Substitutions in a nanobody designed against KhpA

The starting design was a 123-residue nanobody, modelled with its three CDR loops and part of its framework lying across a helical face of the RNA-binding protein KhpA. All structures and binding outcomes here were computed, and none was measured.

KhpA sequence: MKELVEYIAKSIVDHPEEVSVSEVEGKKAMVLELKVHPDDMGKVIGKQGRIAKSIRTVVSAAAIRENKRVMVEIVQ

Starting nanobody: QVQLVESGGGLVQAGGSLRLSCAASGATSGIDAMTWFRQAPGKEREFVAAVFLLLGKATYLPSVKGRFTISRDNAKNTVYLQMSSLKPEDTAVYYCGGNAYSDSSSDDSKFYWGQGTQVTVSS

Computed backbone of the complex, before any changes:
Amino acid sequence: MKELVEYIAKSIVDHPEEVSVSEVEGKKAMVLELKVHPDDMGKVIGKQGRIAKSIRTVVSAAAIRENKRVMVEIVQ
Amino acid sequence: QVQLVESGGGLVQAGGSLRLSCAASGATSGIDAMTWFRQAPGKEREFVAAVFLLLGKATYLPSVKGRFTISRDNAKNTVYLQMSSLKPEDTAVYYCGGNAYSDSSSDDSKFYWGQGTQVTVSS
């Protein structure tokens, strides 16, 4: 799942070298923290958060097929 | 409701090409991304490619980048996966997927799957 988030973010941003994903164990799910260059935050979030929601939905769909609960959080 | 129907799978020799199609029907106005996943026997379903329709950006699994191209037909809610330089390890059931964004809910996007289409690459 971590690699999937990286592949997606790197395809969207202007600074792919600044993309990183960290796994943080949450209470009921693994949390994937996506960090991007500050100038790329708007591209990853999109208007009304639509890009971020699409990313979360695709990743969650992949994780469910692996019997995993995963949440994506975009951090600064 | 969104329905996704895949087509174009088949048997092909290594080095060959196939073009998969995924037609979306129903309440398609909220679709933000169209995806391809695949599942080989005994393996977990894995991401292959996505196109994020609002950005016009495509993402690929590294092992297929340069060999596979995801594209869409602007006149239809149809997404294609052009596969070339196929290898035996590309053998899998290929699933089209798509997320639908609901304007009435910020957290309740639904993800829809097709029934899958078999791709078999012989060596």
């Amino acid at each position: 799942m971590k690699e999937l988030v990286e592949y997606i973010a790197k395809s969207i941003v202007d600074h792919p070298e600044e993309v990183s994903v960290s796994e943080v164990e949450g209470k009921k799910a693994m949390v994937l923290e996506l960090k991007v260059h500050p100038d790329d935050m708007g591209k990853v979030i999109g208007k009304q958060g639509r890009i971020a929601k699409s990313i979360r939905t695709v990743v969650s769909a992949a994780a469910i097929r692996e019997n995993k609960r995963v949440m994506v959080e975009i951090v600064q | 409701q969104v329905q996704l129907v895949e087509s174009g799978g088949g048997l092909v020799q290594a080095g060959g090409s196939l073009r998969l199609s995924c037609a979306a029907s129903g309440a398609t106005s909220g679709i933000d991304a169209m995806t391809w996943f695949r599942q080989a026997p005994g393996k977990e379903r894995e991401f292959v490619a996505a196109v994020f329709l609002l950005l016009g950006k495509a993402t690929y699994l590294p092992s297929v980048k340069g060999r596979f191209t995801i594209s869409r037909d602007n006149a239809k809610n149809t997404v294609y996966l052009q596969m070339s330089s196929l290898k035996p390890e590309d053998t899998a059931v290929y699933y089209c997927g798509g997320n639908a964004y609901s304007d009435s809910s910020s957290d309740d996007s639904k993800f829809y799957w097709g029934q899958g289409t078999q791709v078999t690459v012989s060596s």

Numbering runs sequentially along each chain and follows no antibody scheme. In CDR2, Phe52, Leu54 and Leu55 covered a hydrophobic patch formed by target Ile8, Ile12, Ile51 and Ile55. CDR1 made a salt bridge from Asp32 to target Arg50, while CDR3 ran along target Lys53, Ser54, Thr57 and Ala61. In the framework, Phe37, Phe47 and Trp113 met target Ala62, Leu4 and Ala61, respectively. Each step was compared with the parent, the best design up to that point.

The first step combined T59Q in CDR2 with D107E in CDR3, and predicted binding was far weaker. Thr59 had rested against target Tyr7, Ile8 and Ser11 and hydrogen-bonded to the serine, whereas Asp107 only grazed target Lys53. The variant could not be placed reliably, so a poor fit of the longer glutamine is only an inference.

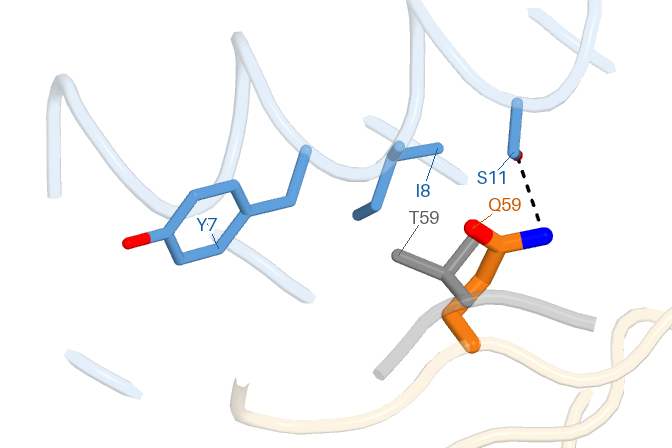
T59Q beside target Tyr7, Ile8 and Ser11, with the old side chain gray, the new one orange and target residues blue. The close-ups each come from a single predicted structure, whose polar contacts are dashed; a bond that most other predictions lack is treated as absent in the text.

T35D in CDR1 came out far behind in the prediction. Thr35 had sat against target Val58, and the aspartate variant yielded no dependable pose. Burying a carboxylate beside a valine probably cost hydration without offering a polar partner in return.

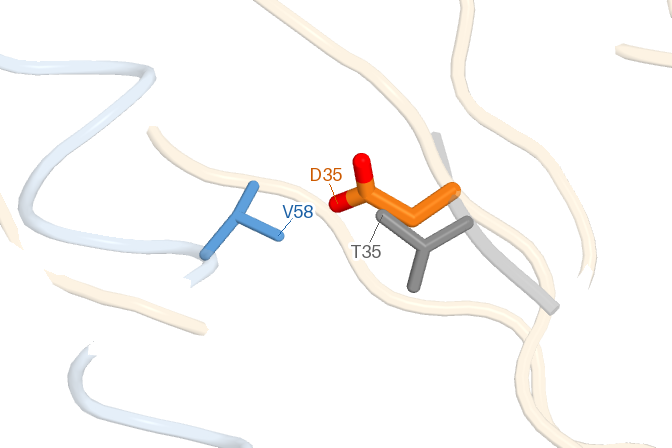
T35D beside target Val58.

A33V, also in CDR1, was predicted to bind better and became the parent. Alanine had scarcely reached target Val58, but valine pressed against both Val58 and Ser54, plausibly filling spare room with its added methyl groups. Binder Phe47 also reached target Val58, although CDR3 gave up some packing.

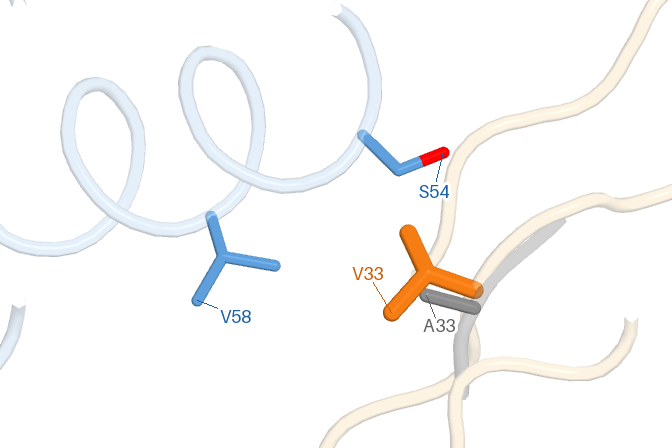
A33V beside target Ser54 and Val58.

Together, L55H and A58G in CDR2 and F111W in CDR3 were predicted to diminish binding greatly. Leu55 had packed against target Ile12 and Ile51, while histidine merely brushed Ile12. Binder position 58 stayed marginal, and Trp111 added target Val58 to its contacts with Thr57 and Ala61. A polar ring on the isoleucine patch is a likely cause, though it was not tested alone.

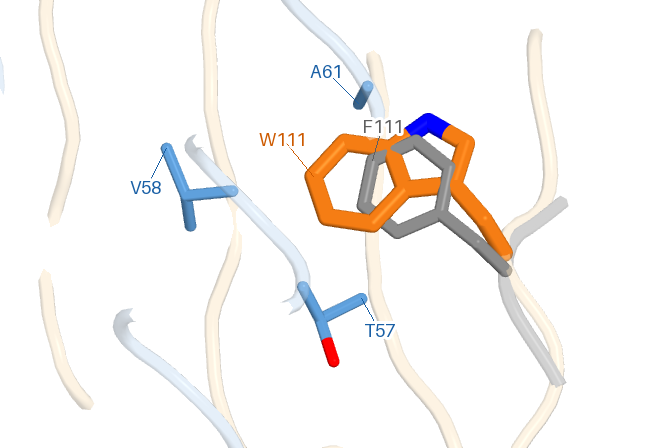
F111W beside target Thr57, Val58 and Ala61.

The design with T35V, T59E and N99L, one in each CDR, was predicted to bind far worse. Val35 kept the contact with target Val58, and Leu99 settled onto target Lys53, Ser54 and Thr57, where asparagine had made little contact. Glu59 still hydrogen-bonded to target Ser11 but lost threonine's packing on Tyr7 and Ile8. That loss may have outweighed the gains, although the substitutions cannot be separated.

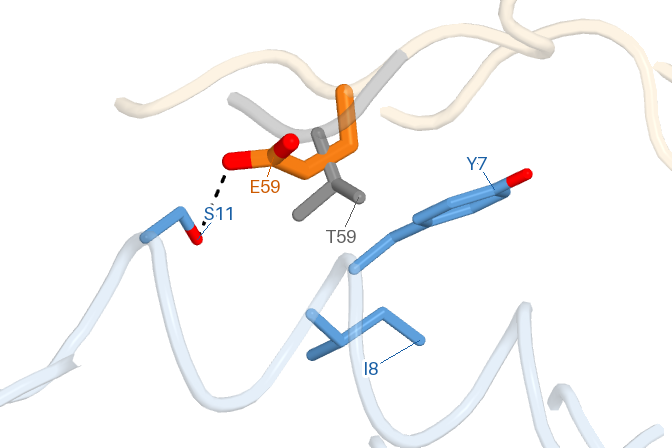
T59E beside target Tyr7, Ile8 and Ser11.

Y101G in CDR3 left predicted binding about the same, and the parent was kept. The tyrosine had leaned on target Arg50, and glycine made no lasting contact. Either the ring contributed little, or new packing by binder Glu44 and Asn99 made up for it.

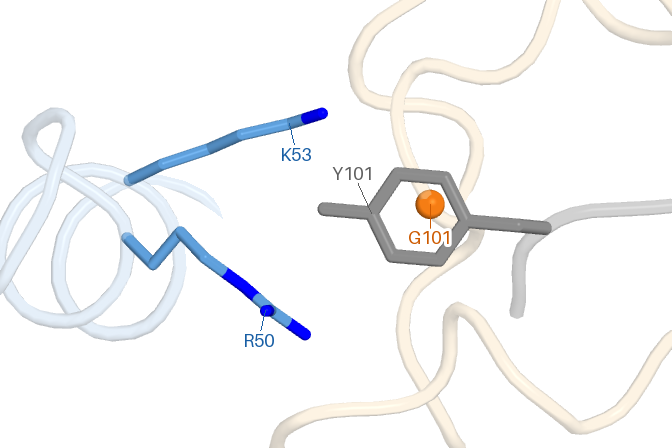
Y101G beside target Arg50 and Lys53.

The reversion V33A, joined by A58T and D107E, came out roughly level in the prediction and was not kept. Ala33 lost valine's close packing on target Ser54 and Val58, while Thr58 and Glu107 stayed at the fringe. New contacts, including a hydrogen bond from binder Asn99 to target Ser54, may have compensated. Tolerance of D107E here suggests that T59Q was the trouble in the first step.

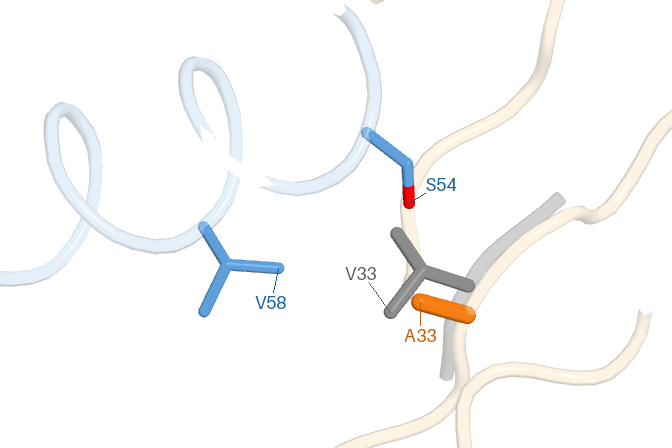
V33A beside target Ser54 and Val58.

With V33D and F111W, predicted binding was much weaker. Val33 had contacted target Ser54 and Val58, and Phe111 target Thr57 and Ala61, but no trustworthy pose emerged for their replacements. A charge beside target Val58 would echo T35D. However, both designs containing Trp111 had fared badly, so the larger ring may share the blame.

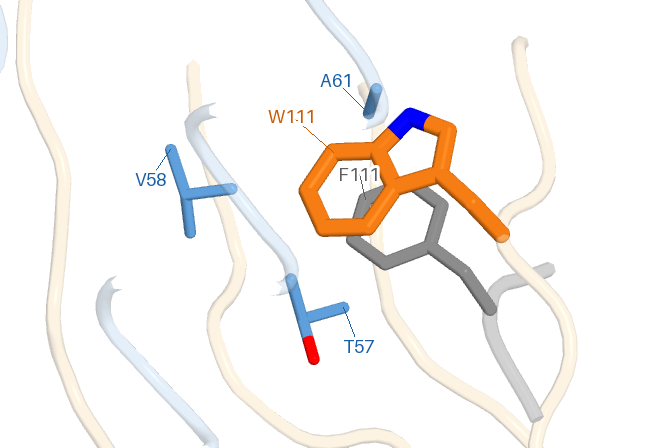
F111W beside target Thr57, Val58 and Ala61.

The CDR3 pair Y101N and F111G was predicted to bind more weakly. Neither new residue held a steady contact, so the aromatic packing on target Arg50, Thr57 and Ala61 disappeared, and binder Thr35 slipped off target Val58. Since removing the Tyr101 ring alone had changed little, losing Phe111 probably mattered more.

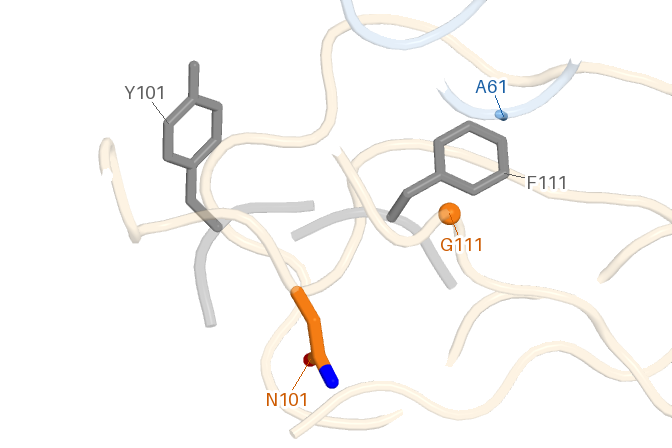
F111G and Y101N with target Ala61, the old binder overlaid on the new pose.

K57Y in CDR2 fell far behind the parent in the prediction. Lysine had only skimmed target Ser11 and Ile12, and tyrosine packed against Ile12. Elsewhere, however, binder Asp32 lost its salt bridge to target Arg50, and binder Val33 and Phe52 came away from target Ser54 and Ile55, respectively. Accommodating the ring seems to have disturbed more valuable contacts.

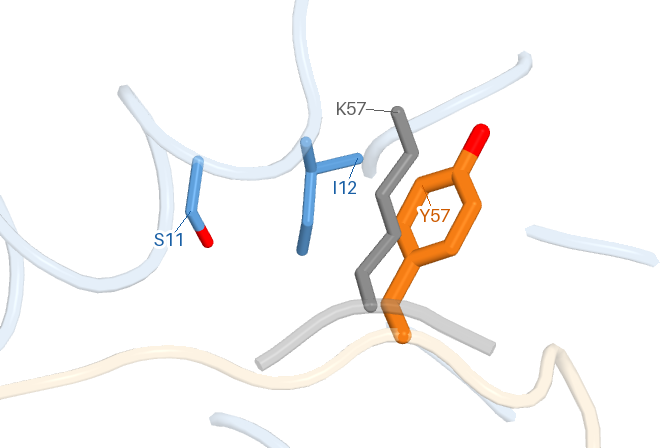
K57Y beside target Ser11 and Ile12.

A58T with N99E was predicted to boost binding, and both were carried forward. Thr58, like alanine, hardly touched target Ser11. Glu99 packed against target Ser54 and Thr57 and hydrogen-bonded to both, where the parent's asparagine had only grazed them. A longer side chain that accepts hydrogen bonds suits these hydroxyls, making Glu99 the likelier contributor, though no variant isolated it.

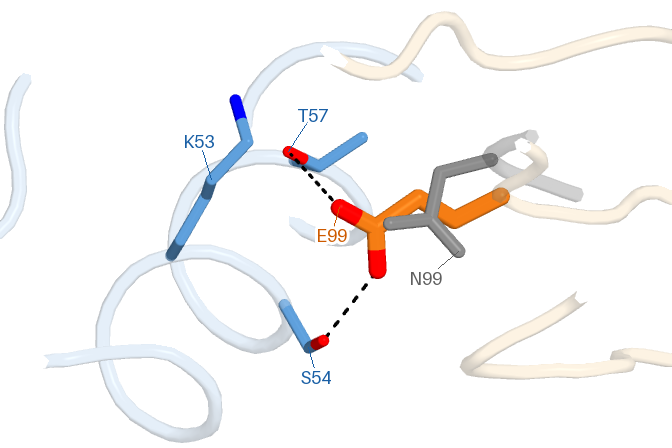
N99E beside target Lys53, Ser54 and Thr57.

Predicted binding became far weaker with F52M in CDR2. In the parent, Phe52 lay against target Ile8 and Ser54, and the methionine variant had no reliable placement. Methionine is also hydrophobic, so the site may depend on the breadth and rigidity of a ring.

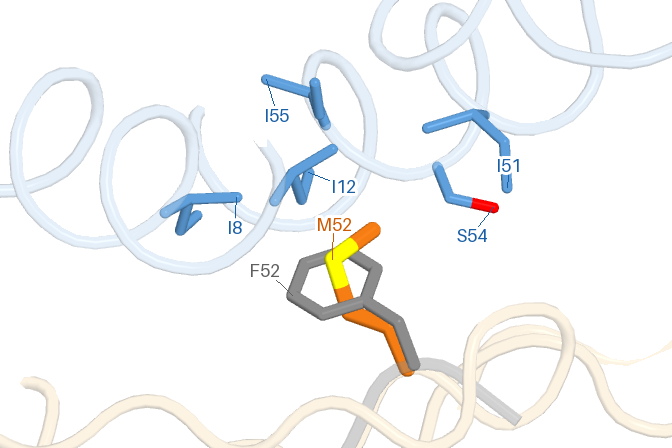
F52M among target Ile8, Ile12, Ile51, Ser54 and Ile55.

S104T and D107R in CDR3 made no clear difference to predicted binding, and neither was retained. Neither position had steadily touched the target in the parent. Thr104 remained free, and Arg107 hydrogen-bonded to target Lys53 through its backbone, an interaction that does not require an arginine side chain.

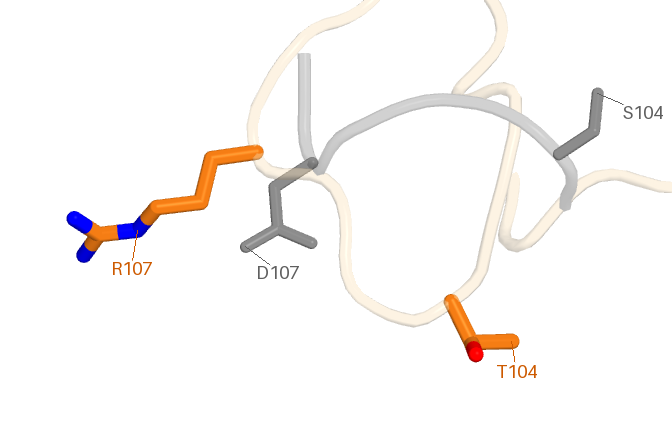
D107R and S104T, with no target residue near enough to draw.

S109A in CDR3 was predicted to bind worse. Ser109 had hydrogen-bonded to target Lys53, which alanine, lacking the hydroxyl, only brushed. Binder Phe47 and Phe52 gained packing while Phe111 lost some, and the missing hydrogen bond is the simplest explanation.

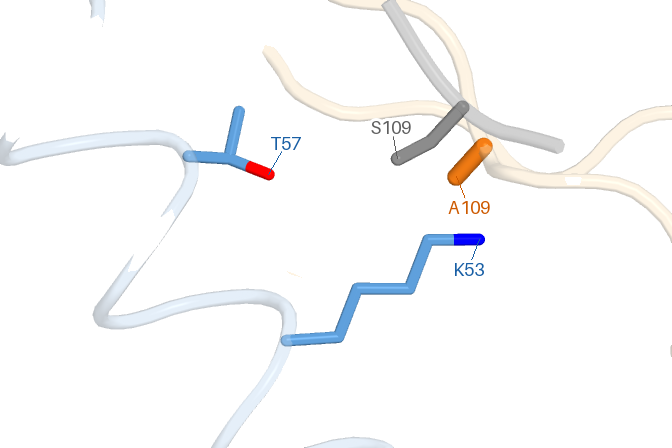
S109A beside target Lys53 and Thr57.

A100E, D107R and K110D, all in CDR3, came out ahead in the prediction and gave the new parent. Position 107 had been out of contact, but its arginine now formed a salt bridge with target Glu73, hydrogen-bonded to the backbone of target Val72 and packed against target Arg56 despite their like charges. Glu100 made no steady contact, Asp110 just reached target Thr57, and the loop's backbone gained hydrogen bonds to target Lys53. Because D107R had brought no gain alongside S104T, the acidic substitutions may have helped position the loop beside this basic stretch of helix.

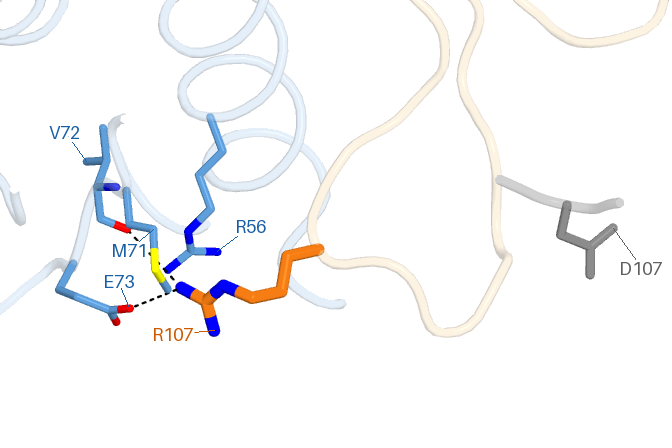
D107R beside target Arg56, Met71, Val72 and Glu73, the old binder overlaid on the new pose.

L55F in CDR2 was predicted to bind far more weakly and was dropped. Leucine had fitted against target Ile12 and Ile51, and the variant's pose was too uncertain to interpret. Taken with the earlier histidine variant, this suggests that the spot suits a branched aliphatic side chain better than a ring.

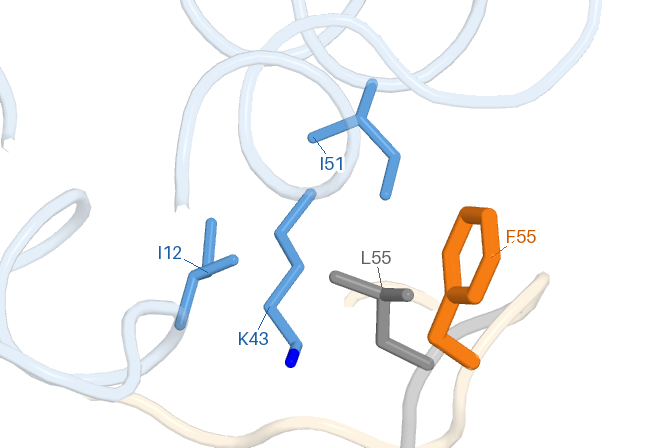
L55F beside target Ile12, Lys43 and Ile51.

The best design overall carried A33V, A58T, N99E, A100E, D107R and K110D. It was predicted to bind far more tightly than the starting nanobody, and its interface was modelled with confidence.

Final nanobody: QVQLVESGGGLVQAGGSLRLSCAASGATSGIDVMTWFRQAPGKEREFVAAVFLLLGKTTYLPSVKGRFTISRDNAKNTVYLQMSSLKPEDTAVYYCGGEEYSDSSSRDSDFYWGQGTQVTVSS

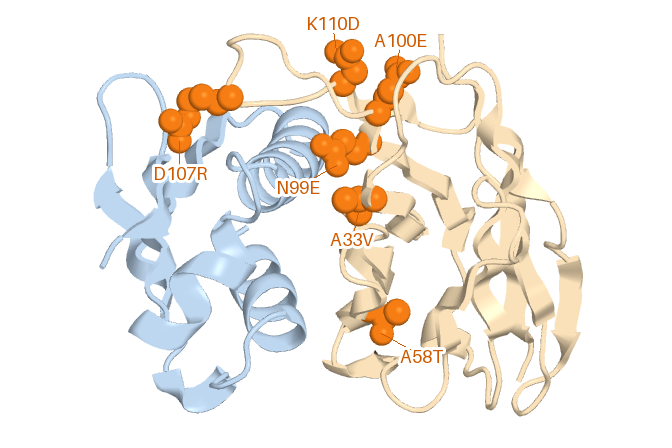
The final complex, with KhpA pale blue, the nanobody pale orange and side chains that differ from the start as orange spheres.

Against KhpA, the predictions favored a closely fitted hydrophobic center: binder Phe52 and Leu55 on the isoleucine patch, small uncharged Val33 and Thr35 against target Val58, Thr59 beside target Tyr7, Ile8 and Ser11, and probably Phe111 over target Thr57 and Ala61. Around it they favored matched polar groups, with Asp32 facing target Arg50, Glu99 at target Ser54, a serine at binder position 109, and Arg107 reaching target Glu73 in a loop that also carried Glu100 and Asp110. They disfavored aspartate near target Val58, methionine at binder position 52, rings at 55 and 57 and, on less direct evidence, longer polar side chains at 59.